The starting design is a 114-residue nanobody set against a lipoyl-binding domain-containing protein, of which the target sequence may be a single domain. All structures and binding outcomes here are computational estimates, and none has been measured.

Target sequence: MKLEGGQMELRDIKELMKVLKKEEMHEIKVRYGKVKLTIKNSEEPHVENIRTEIKAEKKEEQKIDTVKEEVVKSQNVGEIKLANLEKGMPVHKGMKLGKITTIGVETDVKSPVDGVLKEILVSDQAAVDFAKPLFIIEVL

Starting nanobody, numbered sequentially rather than by an antibody scheme: QVQLVESGGGLVQAEGSLRLSCLVSGDIDSYYVEGWYRQAPGKQREFVARILDGGSIDYADSVRGRFTISKDNSKKTLYLQMGSLQPEDTAVYYCRLIDYYEYWGQGTQVTVSS

A model of the two together, with the target as the first chain:
Amino acid sequence: MKLEGGQMELRDIKELMKVLKKEEMHEIKVRYGKVKLTIKNSEEPHVENIRTEIKAEKKEEQKIDTVKEEVVKSQNVGEIKLANLEKGMPVHKGMKLGKITTIGVETDVKSPVDGVLKEILVSDQAAVDFAKPLFIIEVL
Amino acid sequence: QVQLVESGGGLVQAEGSLRLSCLVSGDIDSYYVEGWYRQAPGKQREFVARILDGGSIDYADSVRGRFTISKDNSKKTLYLQMGSLQPEDTAVYYCRLIDYYEYWGQGTQVTVSS
């Protein structure tokens, strides 16, 4: 198994931008968690940011926004404690699915939508890091 | 950079079989979820089958008993064996991988004629 973590912080993005400018590179492509970034040198006029270009090119190919599922990912590094959950149970927006303890600080993990809990992707008491997938919820 | 390449689609008669493959072109040894989805014209992309970390497998009710998902980690390939195909199975089939990021392939067309 690979290391569990990719972590992207704002400072990491700033360092990549500094490298792009200082090295006169045309672009840098990175992926962290669910974030895709293509950073292009502003001195070279390309068709808008790659994100906009991706949307234009993907109108015919990408249908991700029509998928009726939400992947709940960790917002913290720590240890997760699951609530009393069963696969197939109904959930509502804001329902506590568990909590993550980070160096003595607890943060709730809540469902972002109303739906059905389709998958539990993590074991109770498991170590989690930023962007680790925790649950799949079928959206109602 | 991870890329997913689906293959194995095509035209097949009802009650026929096809095997789809999804080749992962990156250096990723494991995922939390590997799965197949499909999208018929004018419909939302829907879940078909998935393998979870630890080996559990789940299927949509509409394909349970007819489709089999599997993977070969040494070849970095995810498979979908589709049997007893019906015209309703006509769709573009997409593989999906979930780690810290979600990846989709470009899709392969499966057309089932009556």
């Amino acid at each position: 198994m690979k290391l569990e973590g990719g972590q992207m912080e704002l400072r990491d993005i700033k360092e990549l931008m500094k490298v792009l400018k200082k090295e006169e590179m045309h672009e840098i492509k990175v992926r962290y968690g669910k974030v895709k970034l293509t950073i292009k040198n502003s001195e070279e006029p390309h068709v808008e940011n790659i994100r906009t270009e991706i949307k234009a090119e993907k109108k015919e190919e990408q249908k991700i926004d029509t998928v009726k599922e939400e992947v709940v990912k960790s917002q913290n590094v720590g240890e997760i404690k699951l609530a009393n959950l069963e696969k197939g149970m109904p959930v509502h927006k804001g329902m506590k699915l568990g909590k993550i303890t980070t160096i003595g600080v607890e943060t709730d993990v809540k469902s972002p939508v109303d739906g059905v809990l389709k998958e539990i992707l993590v074991s109770d008491q498991a170590a989690v890091d930023f962007a680790k997938p925790l649950f799949i919820i079928e959206v109602l | 950079q991870v890329q997913l390449v689906e293959s194995g689609g095509g035209l097949v008669q009802a009650e026929g079989s096809l095997r789809l493959s999804c080749l992962v072109s990156g250096d990723i040894d494991s995922y939390y979820v590997e799965g197949w989805y499909r999208q018929a014209p004018g419909k939302q992309r829907e879940f078909v089958a998935r393998i979870l970390d630890g080996g559990s497998i789940d299927y949509a009710d509409s394909v349970r008993g007819r489709f089999t998902i599997s993977k070969d980690n040494s070849k970095k390939t995810l498979y979908l064996q589709m049997g007893s195909l019906q015209p309703e199975d006509t769709a573009v089939y997409y593989c999906r991988l979930i780690d810290y990021y979600e990846y989709w392939g470009q899709g392969t067309q499966v057309t089932v004629s009556s």

The nanobody sits across target strands and loops. In CDR3, Y100 lies along target residues 129 to 132, I98 rests on target V71 and P133, and R96 and E102 form salt bridges with target E69 and K73, respectively. R50 of CDR2 pairs with target E69 and E119, while CDR1 reaches target L121, K132 and P133. Framework residues Y37, Q44, R45 and W104 meet the target between K63 and E69. Each design is compared with the best so far, the incumbent.

What do Y100F and E102Y do in CDR3? The pair is predicted to be strongly deleterious, and the nanobody has no reliable placement. Phenylalanine lacks the hydroxyl that can hydrogen-bond to target D129, and tyrosine lacks the charge that pairs with target K73. Either loss could be responsible.

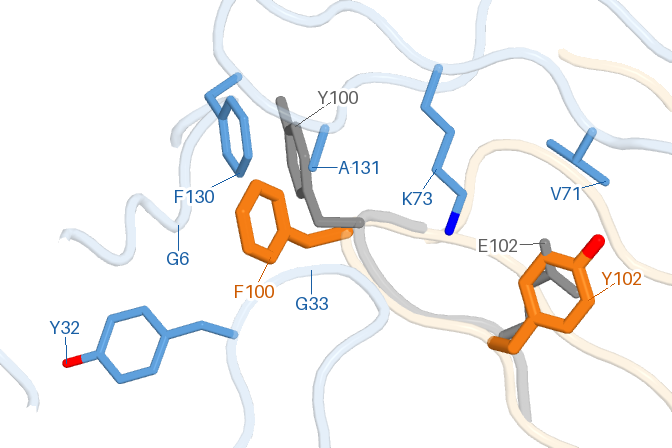
Y100F and E102Y on the earlier pose near target V71, K73 and F130, with old side chains gray, new ones orange and target residues blue. Dashes in these pictures mark polar contacts in a single prediction; the discussion ignores those that don't recur across predictions.

How do Y101F and Y103G fare in the same loop? This design is a much poorer predicted binder, with no dependable pose. Y101 only grazes target K73 and Y103 has no stable contact, so the contacts explain little. Glycine may make the loop's base too flexible.

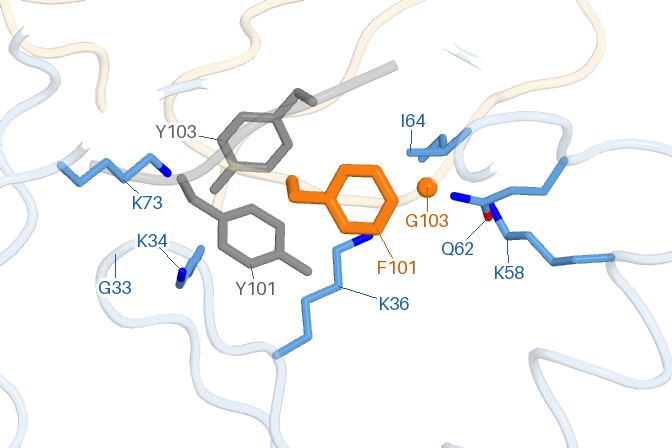
Y101F and Y103G on the earlier pose, near target K34, I64 and K73.

What if CDR3 takes R96V and D99N? The result is a poorer predicted binder. Valine gives up the salt bridge to target E69, while N99 stays at the margin of the interface. The nanobody shifts, and I98 and E102 both leave target V71, suggesting that the arginine helps seat the loop.

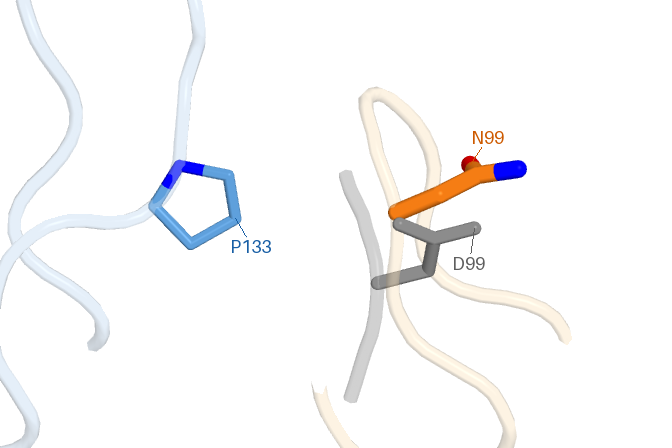
D99N beside target P133.

How does R96N with Y101S compare? These CDR3 substitutions are predicted to be highly deleterious, leaving the pose uncertain. Neutral asparagine cannot reproduce the salt bridge to target E69. That is a plausible cause, although serine also removes a ring near target K73.

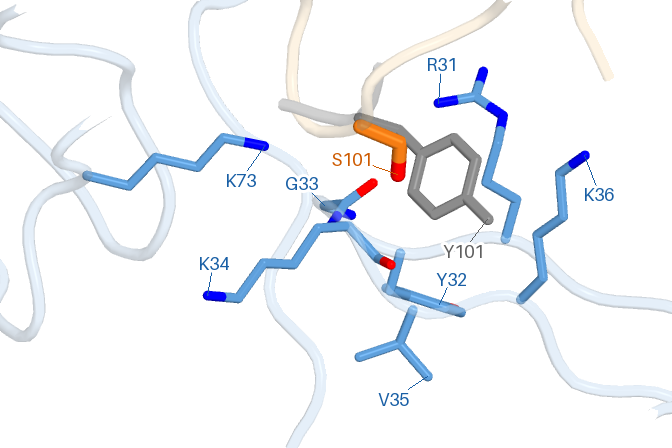
Y101S on the earlier pose, near target K34, K36 and K73.

What comes of V33A in CDR1 with R96G, D99E and Y101W in CDR3? Predicted binding falls sharply, and no trustworthy pose emerges. Alanine offers less surface to target L121, glycine removes the partner of target E69, and the other substitutions enlarge marginal side chains. Their effects cannot be separated.

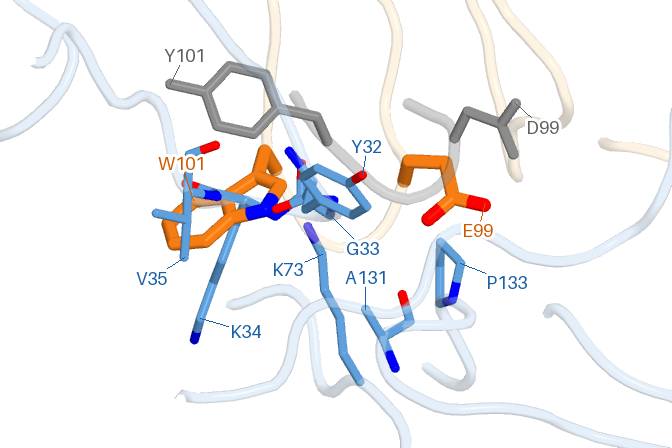
Y101W and D99E on the earlier pose, near target K73, A131 and P133.

What about Y32F and V33L, neighbors in CDR1? Together they make a far poorer predicted binder whose placement is unclear. In the incumbent, Y32 lies against target K132 and P133, and V33 against target L121. The chemical changes are modest, so the fit here may be sensitive to shape or to the missing hydroxyl.

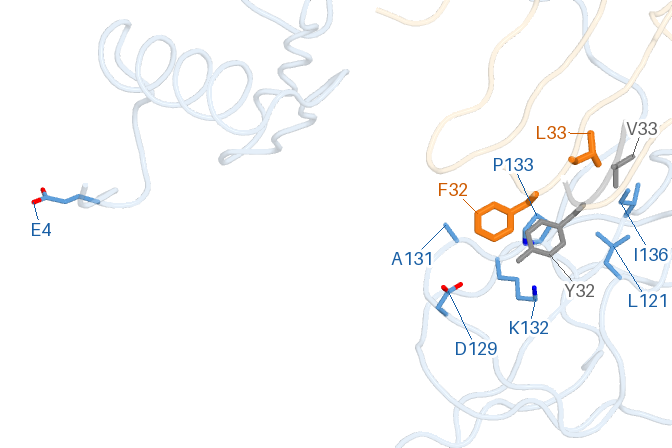
Y32F and V33L near target L121, K132 and P133.

What happens with D29F, L52N, Y101D and E102D, spread across the CDRs? The set is predicted to be deleterious. The shorter D102 loses target V71 and K73, and N52 meets target L121 instead of E119. F29 makes no lasting contact, and D101 only brushes target K73. As the pose moves, Y31 takes over from Y32 at target K132, while Y32 also leaves target P133 and R45 leaves target V67. These losses together may account for the decline.

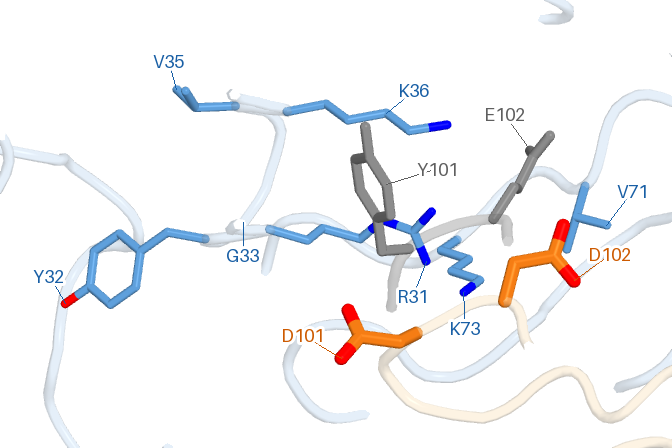
Y101D and E102D near target K36, V71 and K73.

Where do I28L in CDR1 and Y101T in CDR3 lead? They are predicted to be beneficial, and this design becomes the incumbent. Position 28 stays off the target, and threonine skims target K73 as tyrosine did. The pose adjusts, but the contacts do not explain the gain. With both substitutions carried forward, position 101 evidently needs no aromatic ring.

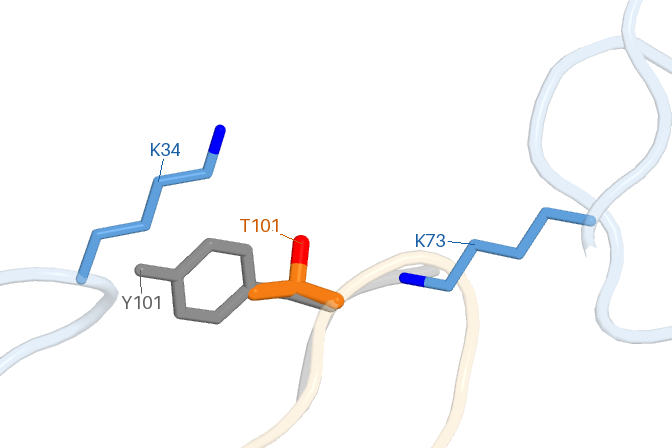
Y101T on the new pose, near target K34 and K73.

What follows from L52P in CDR2 with D99T, Y100W and T101Q in CDR3? The design is a far poorer predicted binder and cannot be placed with confidence. Tryptophan puts a larger ring where tyrosine hydrogen-bonds to target D129, and proline constrains the backbone where leucine touches target E119. Either could outweigh the changes at the lightly engaged positions 99 and 101.

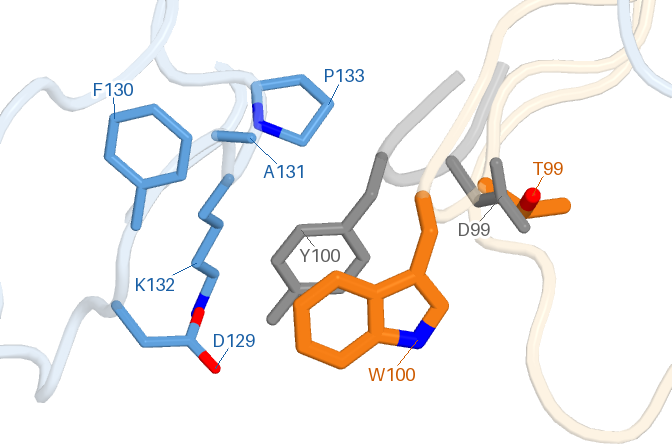
Y100W and D99T on the earlier pose, beside target D129 through P133.

How does Y32F in CDR1 combine with R96L, D99V and Y100F in CDR3? The combination is predicted to be severely deleterious, with no settled pose. Every substitution removes a polar group, including those that pair with target E69 and D129. Greasier side chains seem a poor trade on this charged surface.

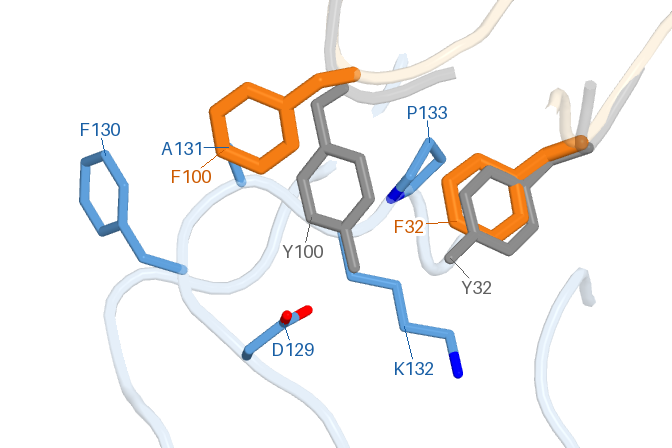
Y100F and Y32F on the earlier pose, near target D129, K132 and P133.

What is the effect of D58T in CDR2 and D99A in CDR3? This is a better predicted binder, and it takes over as incumbent. D58 had a salt bridge to target K87 but also sat near the like charge of target E119. Neutral threonine hydrogen-bonds to both, plausibly relieving repulsion, while A99 remains peripheral. In the shifted pose, Y31 gains target P133 and the backbone of target L121, and Q44 meets target K68, though Y32 and V33 lose their packing. Neither substitution is tested alone.

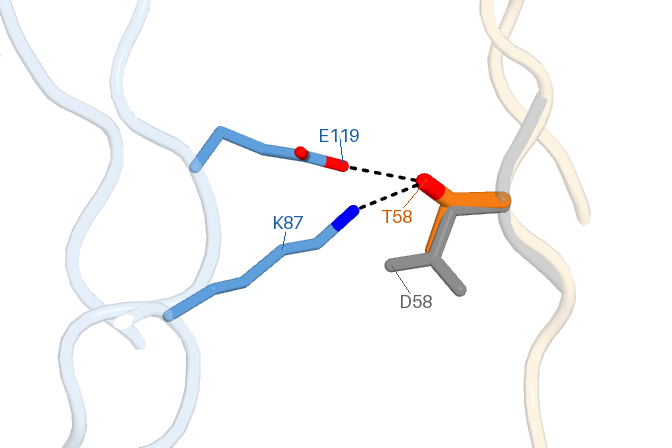
D58T on the new pose, with target K87 and E119.

What do Y31I, R50T, Y100H and Y103F bring to the CDRs? They are predicted to be strongly deleterious, and the model finds no convincing placement. T50 cannot supply arginine's salt bridges to target E69 and E119, and H100 may fall short of target D129. I31 also lacks a hydroxyl for the backbone of target L121, whereas position 103 had no stable contact to lose.

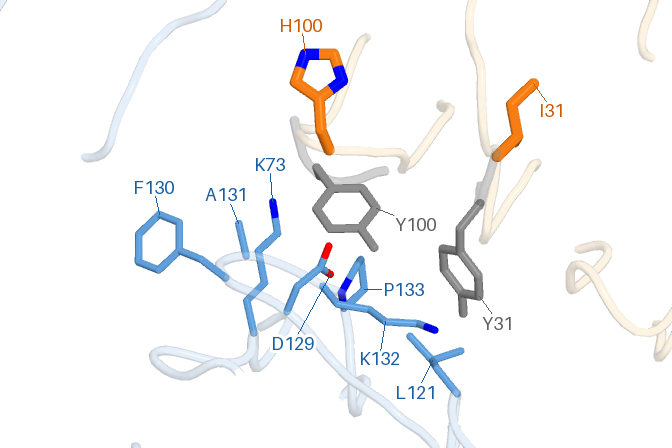
Y100H and Y31I on the earlier pose, near target L121, D129 and K132.

How does CDR2 respond to L52W and T58G? The design is a much poorer predicted binder. Tryptophan keeps target E119 and adds packing and a backbone hydrogen bond at target L121, but glycine forfeits the hydrogen bonds to target K87 and E119. The pose moves, bringing V33 onto the target and pairing D53 with target K132, while Y31 loses its hydrogen bond and R45 leaves target T66 and V67. New contacts apparently do not repay those displaced.

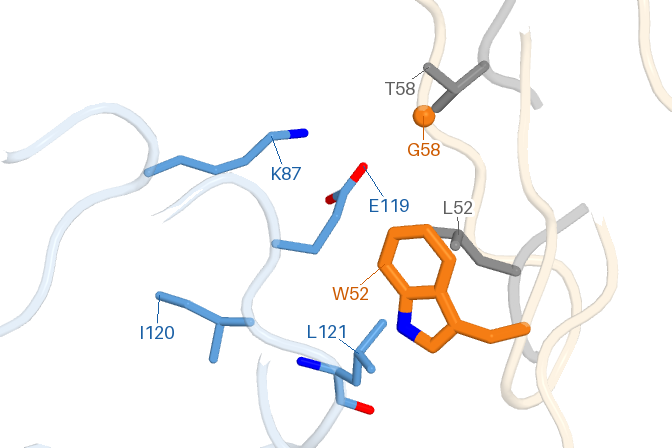
L52W and T58G near target K87, E119 and L121.

And L52H in CDR2 with A99Y in CDR3? This pair is predicted to be markedly deleterious. Histidine hydrogen-bonds to target E119 and touches target L121, and Y99 makes a backbone hydrogen bond to target K73. Yet the nanobody shifts, costing Y31 its hold on target L121 and P133, and R45 its backbone bond to target T66. Added bulk at either position may disturb the overall fit.

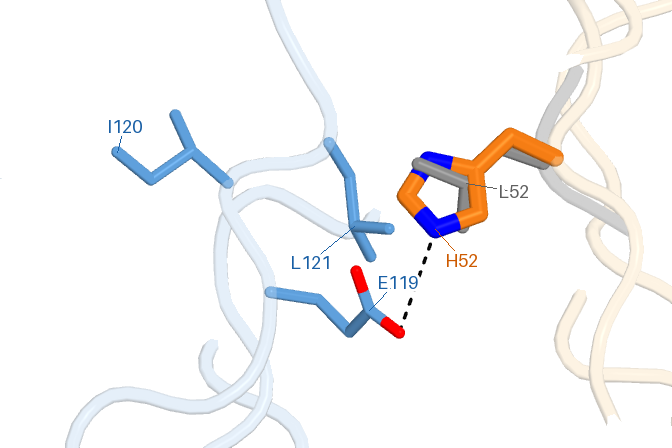
L52H on the variant's pose, near target E119, I120 and L121.

What results from D29P, Y31G and E34L in CDR1 with E102D in CDR3? The set is predicted to be beneficial and becomes the incumbent. G31 gives up tyrosine's contacts, but V33 returns to target L121, and L52 moves there from target E119. D102 leaves target V71 yet keeps the salt bridge to target K73, unlike in the earlier E102D design. R45 loses its backbone bond to target T66. Positions 29 and 34 stay off the target, so any contribution is probably indirect, perhaps through loop shape.

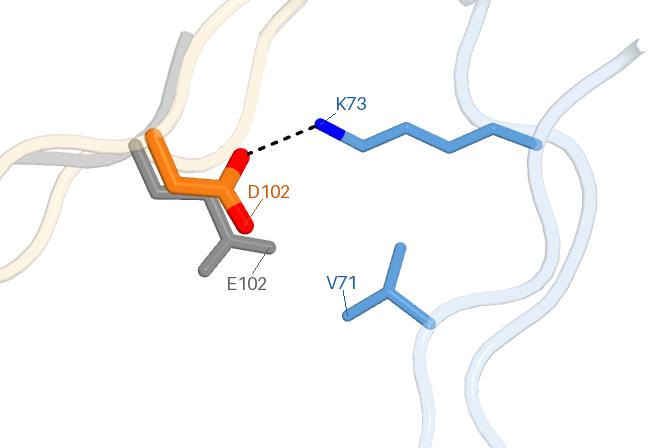
E102D beside target V71 and K73.

What of S30D, L52Q, T58V and I98F across the CDRs? The design is a far poorer predicted binder, without a credible pose. Glutamine puts a polar group against target L121, valine cannot hydrogen-bond to target E119, and phenylalanine may crowd target V71 and P133. S30 only grazed target K132. No single cause can be picked out.

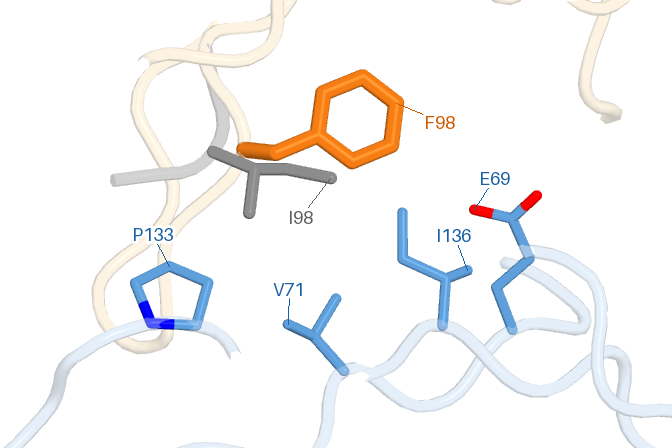
I98F on the earlier pose, near target V71, P133 and I136.

The best design overall carries I28L, D29P, Y31G, E34L, D58T, D99A, Y101T and E102D. It is a far better predicted binder than the start, with a confidently modelled interface.

Final sequence: QVQLVESGGGLVQAEGSLRLSCLVSGDLPSGYVLGWYRQAPGKQREFVARILDGGSITYADSVRGRFTISKDNSKKTLYLQMGSLQPEDTAVYYCRLIAYTDYWGQGTQVTVSS

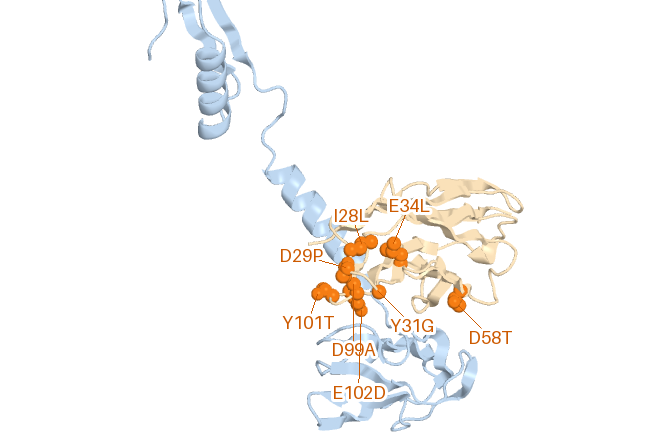
The final complex, with the target pale blue, the nanobody pale orange and side chains that differ from the start as orange spheres.

For this target, the predictions favor arginines at binder positions 50 and 96 facing acidic target E69, with R50 also reaching target E119. They favor tyrosine at 100, packed along target D129 to K132 and hydrogen-bonded to D129, and an acid at 102 for target K73. Near target E119, position 58 appears to suit a neutral hydrogen-bonding threonine. Modest aliphatic side chains cover the nonpolar patches: V33 and L52 on target L121, and I98 on target V71 and P133. Framework Y37, Q44, R45 and W104 hold target T66, V67 and E69, and the marginal positions 99 and 101 do well with alanine and threonine.

Because substitutions always come in groups, these preferences are inferences. Within that limit, the predictions argue against removing the arginines, replacing Y100 even with another aromatic, putting rings or polar side chains at 52, or adding bulk for a local contact at the expense of the wider fit.